# Tuning an antibody against a bacterial carrier domain

The target was a carrier domain-containing protein from Pseudomonadota, possibly just one domain of it.

Target sequence: MQHLEAVRNILGDVLNLGERKHTLTASSVLLGNIPELDSMAVVNVITALEEYFDFSVDDDEISAQTFETLGSLALFVEHKLSH

Its site combined a helical stretch, bearing M40, V42, V43, T47 and E50, with a neighboring segment that held F55, I62 and the acidic D58 and D59. The binder was an antibody Fv, numbered here sequentially along each chain.

Starting design: VH: EVQLQQSGAELVKPGASVKLSCTASGFTSNIYTNHWVKQRPEQGLEWIGRIELEDGKTKYDPKFQGKATITADTSSNTAYLQLSSLTSEDTAVYYCARGLRMSYWGQGTTLTVSS VL: DIVLTQSQKFMSTSVGDRVSVTCKASQNVGKYFAWYQQKPGQSPKALIYSASRRHSGVPDRFTGSGSGTDFTLTISNVQSEDLAEYFCQQGLDGLFTFGGGTKLEIK

Backbone model:
Amino acid sequence: MQHLEAVRNILGDVLNLGERKHTLTASSVLLGNIPELDSMAVVNVITALEEYFDFSVDDDEISAQTFETLGSLALFVEHKLSH
Amino acid sequence: EVQLQQSGAELVKPGASVKLSCTASGFTSNIYTNHWVKQRPEQGLEWIGRIELEDGKTKYDPKFQGKATITADTSSNTAYLQLSSLTSEDTAVYYCARGLRMSYWGQGTTLTVSS
Amino acid sequence: DIVLTQSQKFMSTSVGDRVSVTCKASQNVGKYFAWYQQKPGQSPKALIYSASRRHSGVPDRFTGSGSGTDFTLTISNVQSEDLAEYFCQQGLDGLFTFGGGTKLEIK
């Protein structure tokens, strides 16, 4: 899964997870399972992804499904980069 | 098409309470935050607070703590702003906005508080 | 509380000109900063988020710049439809505040 490591690192940095970020796999649940990931943190993660990957995300492109797992977030990034 | 439809203008007396509504349509359930914003002439825009539609958690500007109560009914896709103990300072246009970055705005509701 | 100051309440310009609206935050807000446009009789419209990123559908003549405490909205090649009030906004710590607004008149 392309970009998984970069997305994991961005999550770890934005949420200040430290070494806990290394426990995250593609199937790891995000929303509802990581207490640091609240609505404000979602905005911050999206902003960090936009800056790192140099794309723009509209408000209507983001859903609970986007932040369901680390894998679903990495797939969202892959989709944005491919058009 | 994303739309936020707000309830109609209100004329109320000082000391009363009022409940304004904002109904969303055309959303794909991608946006989970409803904001309320107050605008008085020459006072600009004032953020009142927000509600997270998923869990009902709210956050308010300290100025509106005790004045404003934000609620939502997810089954009708409607957010509410209740204002209590109304005074002339509450006379304003009230906007709802939705989105991570407040990208979608309703048409506004005019509230007039007059004896 | 974080206070946003738009020092010019009123500005006048002409079609084709370049104009800059400034906003100063009372403390460092990083890039958690946005600009809104409100045309007469209309609801606010989001223009810029994250200090410099345009919302979808916003013409590229609108540019945002700055970080920390000093922010600027620049409108190049001003058009008659740009007659509006412009508001800055910060969102640090999950509490939002708006600047007092700058009314742009087009001669």
């Amino acid at each position: 899964m392309q970009h998984l490591e970069a997305v994991r690192n961005i999550l770890g940095d934005v949420l200040n997870l430290g070494e806990r970020k290394h426990t995250l796999t593609a199937s790891s649940v995000l929303l509802g399972n990581i207490p640091e990931l609240d609505s404000m943190a979602v905005v911050n993660v999206i902003t960090a992804l936009e800056e790192y990957f140099d794309f723009s995300v509209d408000d209507d492109e983001i859903s609970a499904q986007t932040f369901e797992t680390l894998g679903s977030l990495a797939l969202f990034v892959e989709h944005k980069l491919s058009h | 098409e994303v739309q936020l439809q707000q309830s109609g203008a209100e004329l109320v007396k000082p000391g009363a309470s009022v409940k304004l509504s904002c109904t969303a349509s055309g959303f794909t359930s991608n946006i989970y935050t409803n904001h309320w914003v107050k605008q008085r002439p020459e006072q600009g825009l004032e953020w009142i607070g927000r509600i997270e539609l998923e869990d009902g958690k709210t956050k308010y500007d300290p100025k509106f703590q005790g004045k404003a109560t934000i609620t939502a009914d997810t089954s009708s896709n409607t957010a509410y702003l209740q204002l209590s103990s109304l005074t002339s300072e509450d006379t304003a246009v009230y906007y709802c906005a939705r989105g991570l970055r407040m990208s979608y705005w309703g048409q506004g509701t005019t509230l007039t508080v007059s004896s | 509380d974080i206070v946003l100051t738009q020092s010019q309440k009123f500005m006048s310009t002409s079609v084709g000109d370049r104009v800059s609206v400034t906003c100063k935050a009372s403390q460092n807000v990083g890039k958690y900063f946005a600009w809104y446009q409100q045309k007469p009789g209309q609801s606010p419209k989001a223009l810029i988020y994250s200090a410099s990123r345009r919302h979808s559908g916003v013409p590229d003549r609108f540019t945002g710049s700055g970080s920390g405490t000093d922010f600027t909205l620049t409108i190049s090649n001003v058009q008659s439809e740009d007659l509006a009030e412009y508001f800055c906004q910060q969102g640090l710590d999950g509490l939002f505040t708006f600047g007092g607004g700058t009314k742009l008149e087009i001669k």

At the outset, heavy L100 rested on target V42, V43 and I62, heavy R101 formed a salt bridge with target E50, and light Y49 and R53 made hydrogen bonds nearby.

All structures and binding effects described here were computed, not measured. Each mutant was built from and compared with the incumbent, the best design up to that point.

## Mutant 1

The light chain received R to F at position 53 and G to Y at position 91. Predicted affinity was essentially unchanged, so the starting design stayed. Light F53 gave up the arginine's hydrogen bonds to target S56 and the F55 backbone, and instead lay against E50, F55 and S56. Light Y91 reached target V43. Gains and losses may have cancelled.

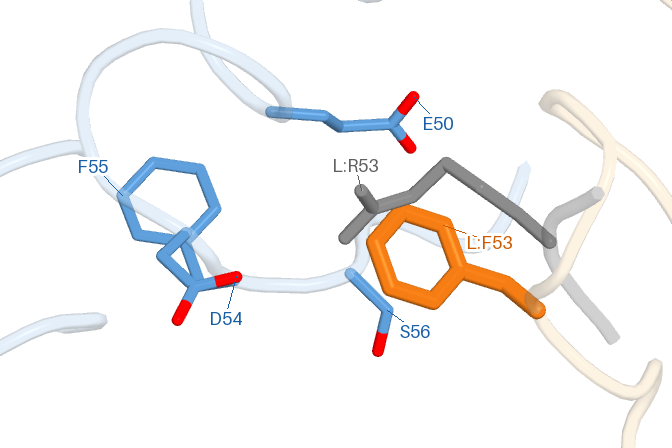
Light R53F near target E50, F55 and S56, with the old side chain gray, the new one orange and target residues blue. Here and below, any dashes link polar atoms that lie close in one sampled model; the description keeps to bonds found in a majority of the models.

## Mutant 2

T to L at heavy position 33 was paired with G to Y at light position 91. The pair came out ahead in the prediction and was carried forward. Heavy L33 met target S39, where threonine had made no lasting contact, while light Y91 only grazed target M40 and V43. The longer leucine plausibly filled a gap, although neither substitution was tested alone.

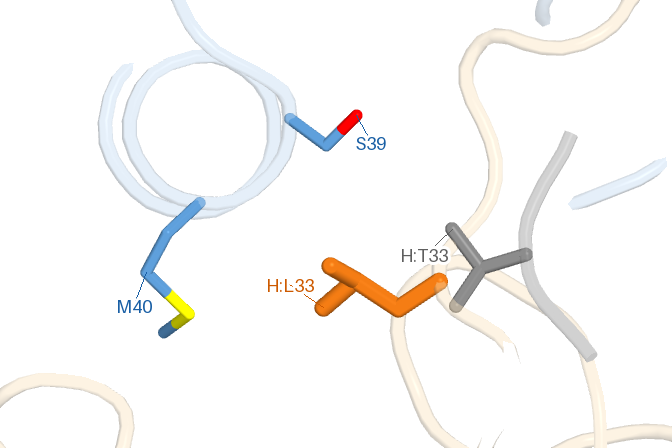
Heavy T33L beside target S39 and M40.

## Mutant 3

This mutant carried R to D at heavy position 50 and R to I at light position 53. The modelled interaction got much weaker. Heavy D50 lost a light touch on target M40. Light I53 only brushed target E50, giving up the arginine's hydrogen bonds and its salt bridge to target E51. Removing two positive charges and adding a negative one probably suited this acidic site poorly.

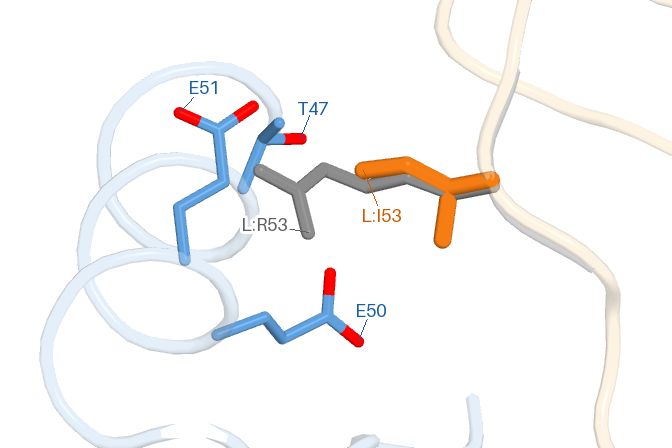
Light R53I near target T47, E50 and E51, with the old binder laid onto the new pose.

## Mutant 4

The light chain took Y to F at position 49 and R to F at position 53. Predicted affinity increased, and this became the incumbent. Light Y49 had hydrogen-bonded to target E50 and the V57 backbone, whereas F49 leaned on V57 and D58. Light F53 again traded polar bonds for contact with target E50, F55 and S56.

Since F53 had brought no net gain in mutant 1, its value may depend on its surroundings. Neighboring rings could cover this patch together without having to shed water from polar groups.

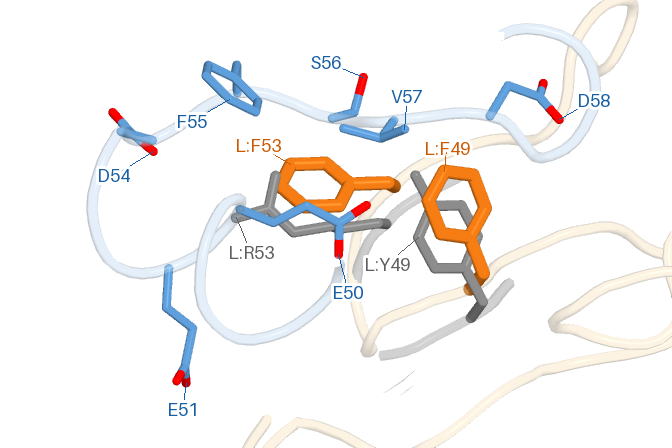
Light Y49F and R53F along target E50, F55, S56, V57 and D58.

## Mutant 5

E to I at heavy position 52 came with Y to F at light position 91. Together they were predicted to impair binding. Heavy I52 removed a like-charge clash with target D38, but also a hydrogen bond to the target S39 backbone, and heavy K57 lost its salt bridge to D38. Light F91 kept the contact with target V43. The lost polar bonds may have outweighed the relief from repulsion.

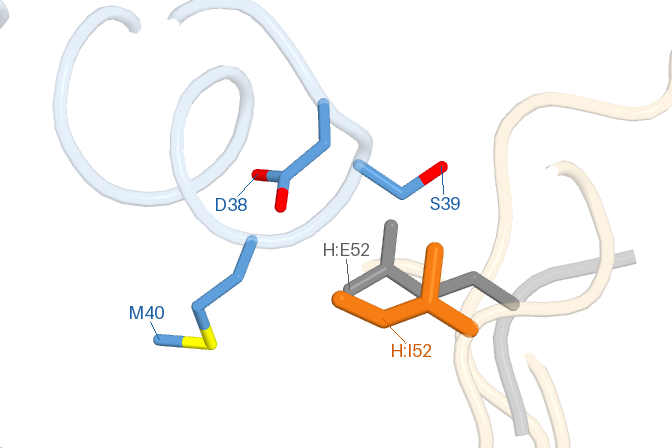
Heavy E52I near target D38, S39 and M40.

## Mutant 6

The light substitutions were F to E at position 53 and S to Y at position 56. This mutant fell far behind in the prediction. Light E53 retained contact with target S56 but not with E50 or F55, while light Y56 preserved the backbone hydrogen bond to target D58. The likelier problem was replacing a broad ring with a negative charge near target E50.

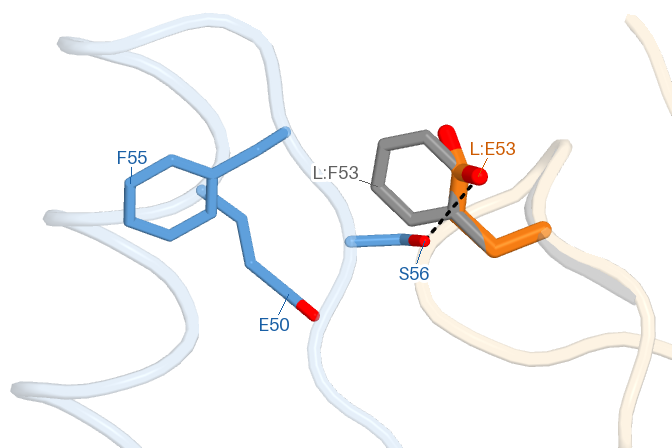
Light F53E near target E50, F55 and S56.

## Mutant 7

R to Y at heavy position 101 was combined with G to F at light position 94. The combination was predicted to be severely damaging. Heavy R101 had formed salt bridges with target E50 and D59 and a hydrogen bond to the V57 backbone. Tyrosine lost these, though it kept the main-chain bond to D59. Light F94 added contact with target S39 and M40, apparently too little to replace a positive charge among acids.

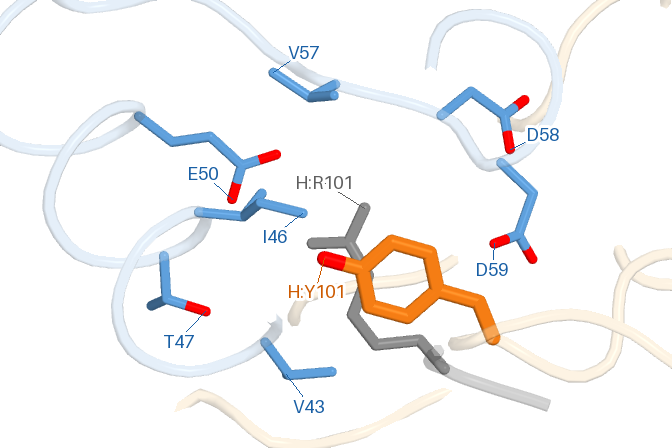
Heavy R101Y among target E50, V57, D58 and D59.

## Mutant 8

Here the substitutions were I to S at heavy position 31 and G to I at light position 94. Predicted affinity decreased sharply. Heavy S31 no longer reached target L31, and light I94 lost the glycine's faint contact with target M40. These modest changes did not fully explain the drop. Glycine may have permitted a loop shape that larger residues resisted, which would also fit mutant 7.

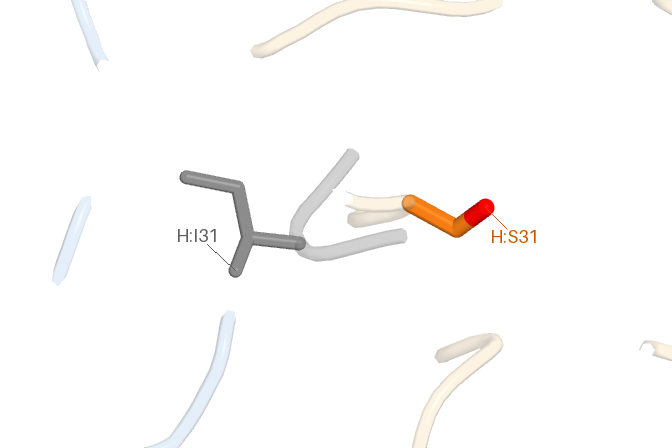
Heavy I31S, with the old binder laid onto the new pose and no target residue close enough to be drawn.

## Mutant 9

Heavy position 33 went from L to F, and light position 50 from S to Y. The modelled interaction became far weaker. Heavy F33 touched target M40 as well as S39. Light Y50 exchanged the serine's hydrogen bond to target E50 for one to E51 and met T47. However, heavy R50, E52 and K57 lost contacts around target D38 to M40, suggesting that the added bulk shifted the fit.

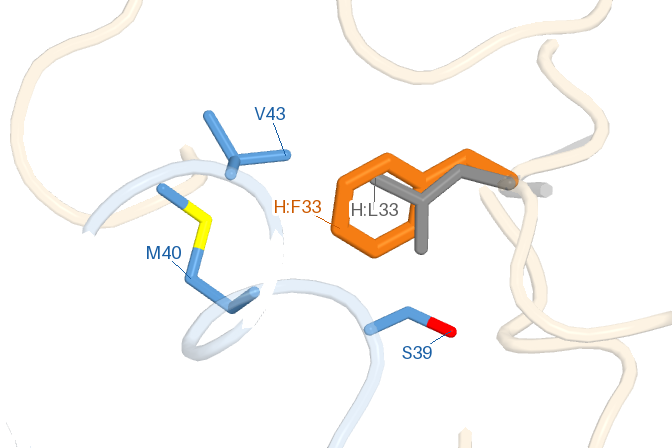
Heavy L33F beside target S39, M40 and V43.

## Mutant 10

The heavy chain received L to V at position 33 and G to V at position 99. These were predicted to impair binding greatly. Heavy V33 contacted target M40 instead of S39, and heavy V99 pressed against target D59, which glycine had only skimmed. Next door, heavy L100 lost target V42 and I62. A branched side chain at 99 may have displaced this hydrophobic anchor.

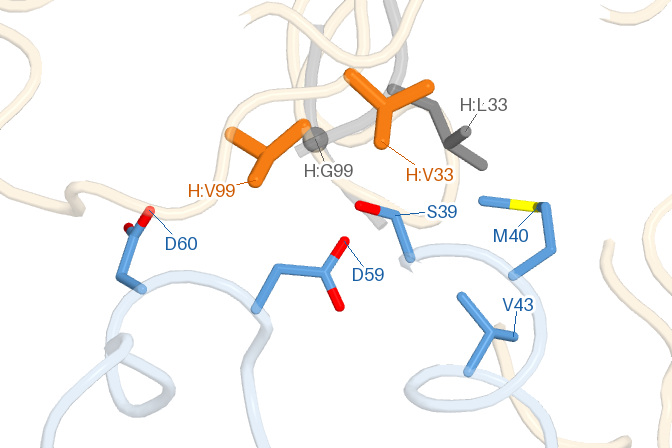
Heavy L33V and G99V near target S39, M40, V43 and D59.

## Mutant 11

G to R at heavy position 99 accompanied S to F at light position 50. The mutant came out far behind in the prediction. It yielded no reliable bound structure, so its contacts could not be interpreted. In the incumbent, heavy G99 lay by target D59 and light S50 hydrogen-bonded to target E50. Crowding at either small residue was a possible cause.

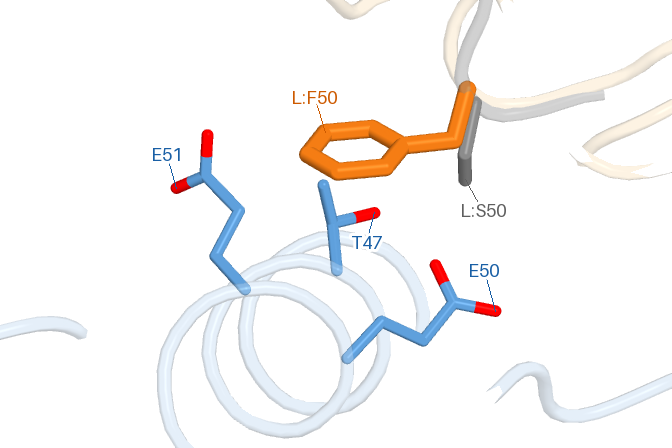
Light S50F near target T47, E50 and E51, with the mutant laid onto the earlier design's pose.

## Mutant 12

The heavy chain took I to W at position 31 and R to Y at position 101. Predicted affinity fell steeply. The binding arrangement was again too uncertain to read. Tyrosine could not supply the salt bridges of heavy R101, as in mutant 7, and tryptophan may have been too large where isoleucine had met target L31.

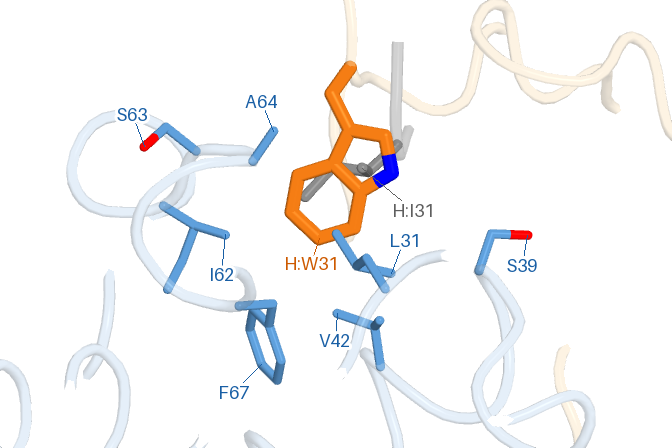
Heavy I31W near target L31, V42 and I62.

## Mutant 13

The light chain carried F to P at position 49 and S to V at position 50. The modelled interaction got weaker. Light P49 lost the ring's contact with target V57 and D58, and light V50, lacking a hydroxyl, could not keep the hydrogen bond to target E50. Every mutant that replaced this serine had fallen behind, hinting that a small polar residue belonged there.

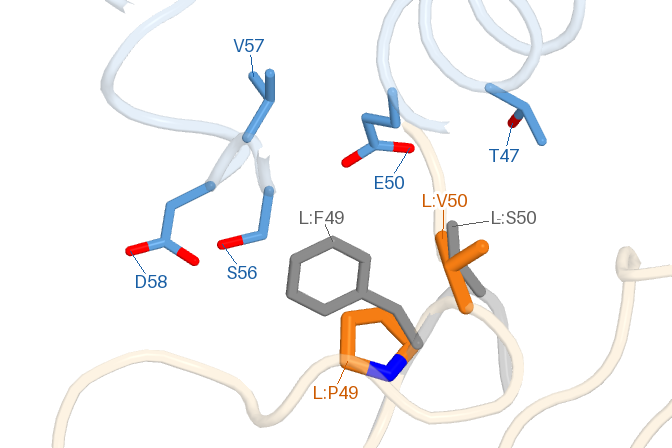
Light F49P and S50V near target T47, E50, V57 and D58.

## Mutant 14

L to S at heavy position 100 was joined by Y to L at light position 32. This pair was predicted to be highly damaging. Heavy S100 kept the backbone bond to target D59 but left V42, V43 and I62 uncovered. Light L32 held target T47 and lost N44. Giving up the hydrophobic anchor was probably the larger cost.

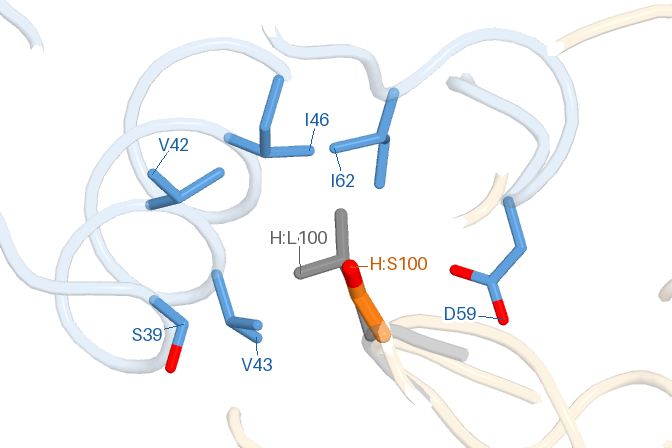
Heavy L100S facing target V42, V43, D59 and I62.

## Mutant 15

The light substitutions were F to R at position 49 and F to T at position 96. Predicted affinity decreased. Light R49 replaced the ring's packing with salt bridges to target E50 and D58 and hydrogen bonds to S56 and the V57 backbone. Light T96 lost contact with target M40. Burying a charge has a price, and the new bonds may not have repaid both that and the lost aromatic contacts.

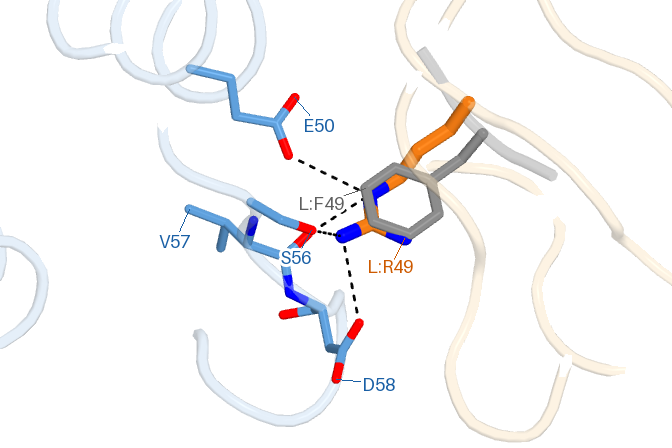
Light F49R among target E50, S56, V57 and D58.

## Mutant 16

The heavy chain received S to H at position 29 and D to E at position 55. The pair was predicted to improve binding and became the incumbent. Serine had only grazed target S63 and A64, whereas heavy H29 nestled against I62, S63 and A64 and hydrogen-bonded to the I62 backbone. Heavy L100 meanwhile lost I62. Heavy position 55 made no persistent contact before or after, so histidine was the likelier contributor, though it was not isolated.

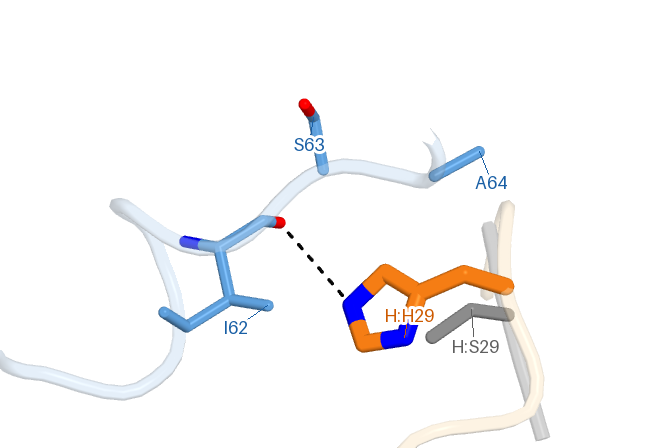
Heavy S29H beside target I62, S63 and A64.

## The resulting design

Mutant 16 was the best overall, far ahead of the start in the prediction and with a confidently modelled interface. It carried heavy S29H, T33L and D55E, and light Y49F, R53F and G91Y.

Final design: VH: EVQLQQSGAELVKPGASVKLSCTASGFTHNIYLNHWVKQRPEQGLEWIGRIELEEGKTKYDPKFQGKATITADTSSNTAYLQLSSLTSEDTAVYYCARGLRMSYWGQGTTLTVSS VL: DIVLTQSQKFMSTSVGDRVSVTCKASQNVGKYFAWYQQKPGQSPKALIFSASFRHSGVPDRFTGSGSGTDFTLTISNVQSEDLAEYFCQQYLDGLFTFGGGTKLEIK

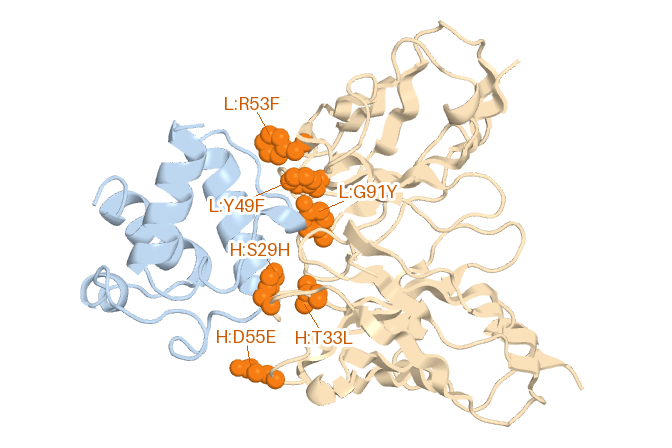
The final complex, with the target pale blue, the binder pale orange and side chains that differ from the start as orange spheres.

## What the predictions favored

Because substitutions came in pairs, these preferences remained inferences. At the center, the predictions favored a hydrophobic leucine at heavy 100 against target V42, V43 and I46. Beside it, a positively charged arginine at heavy 101 engaged target E50 and the V57 backbone, while heavy R101 and S103 both bonded to target D59.

Around this core, they favored phenylalanines at light 49 and 53 over target E50 and F55 to D58, with a small hydrogen-bonding serine at light 50. Aromatics at light 32, 91 and 96 covered the target helix. Medium aliphatic side chains suited heavy 31 and 33, by target L31 and S39, and histidine at heavy 29 extended the interface to target I62 through A64. Heavy E52 and K57 supplied polar bonds at target S39 and D38.

The predictions argued against adding acids at heavy 50 or light 53, removing the charge at heavy 101, shrinking heavy 100, and enlarging heavy G99, light S50 or light G94. Extra contacts, even salt bridges, did not ensure a predicted gain when established ones were lost.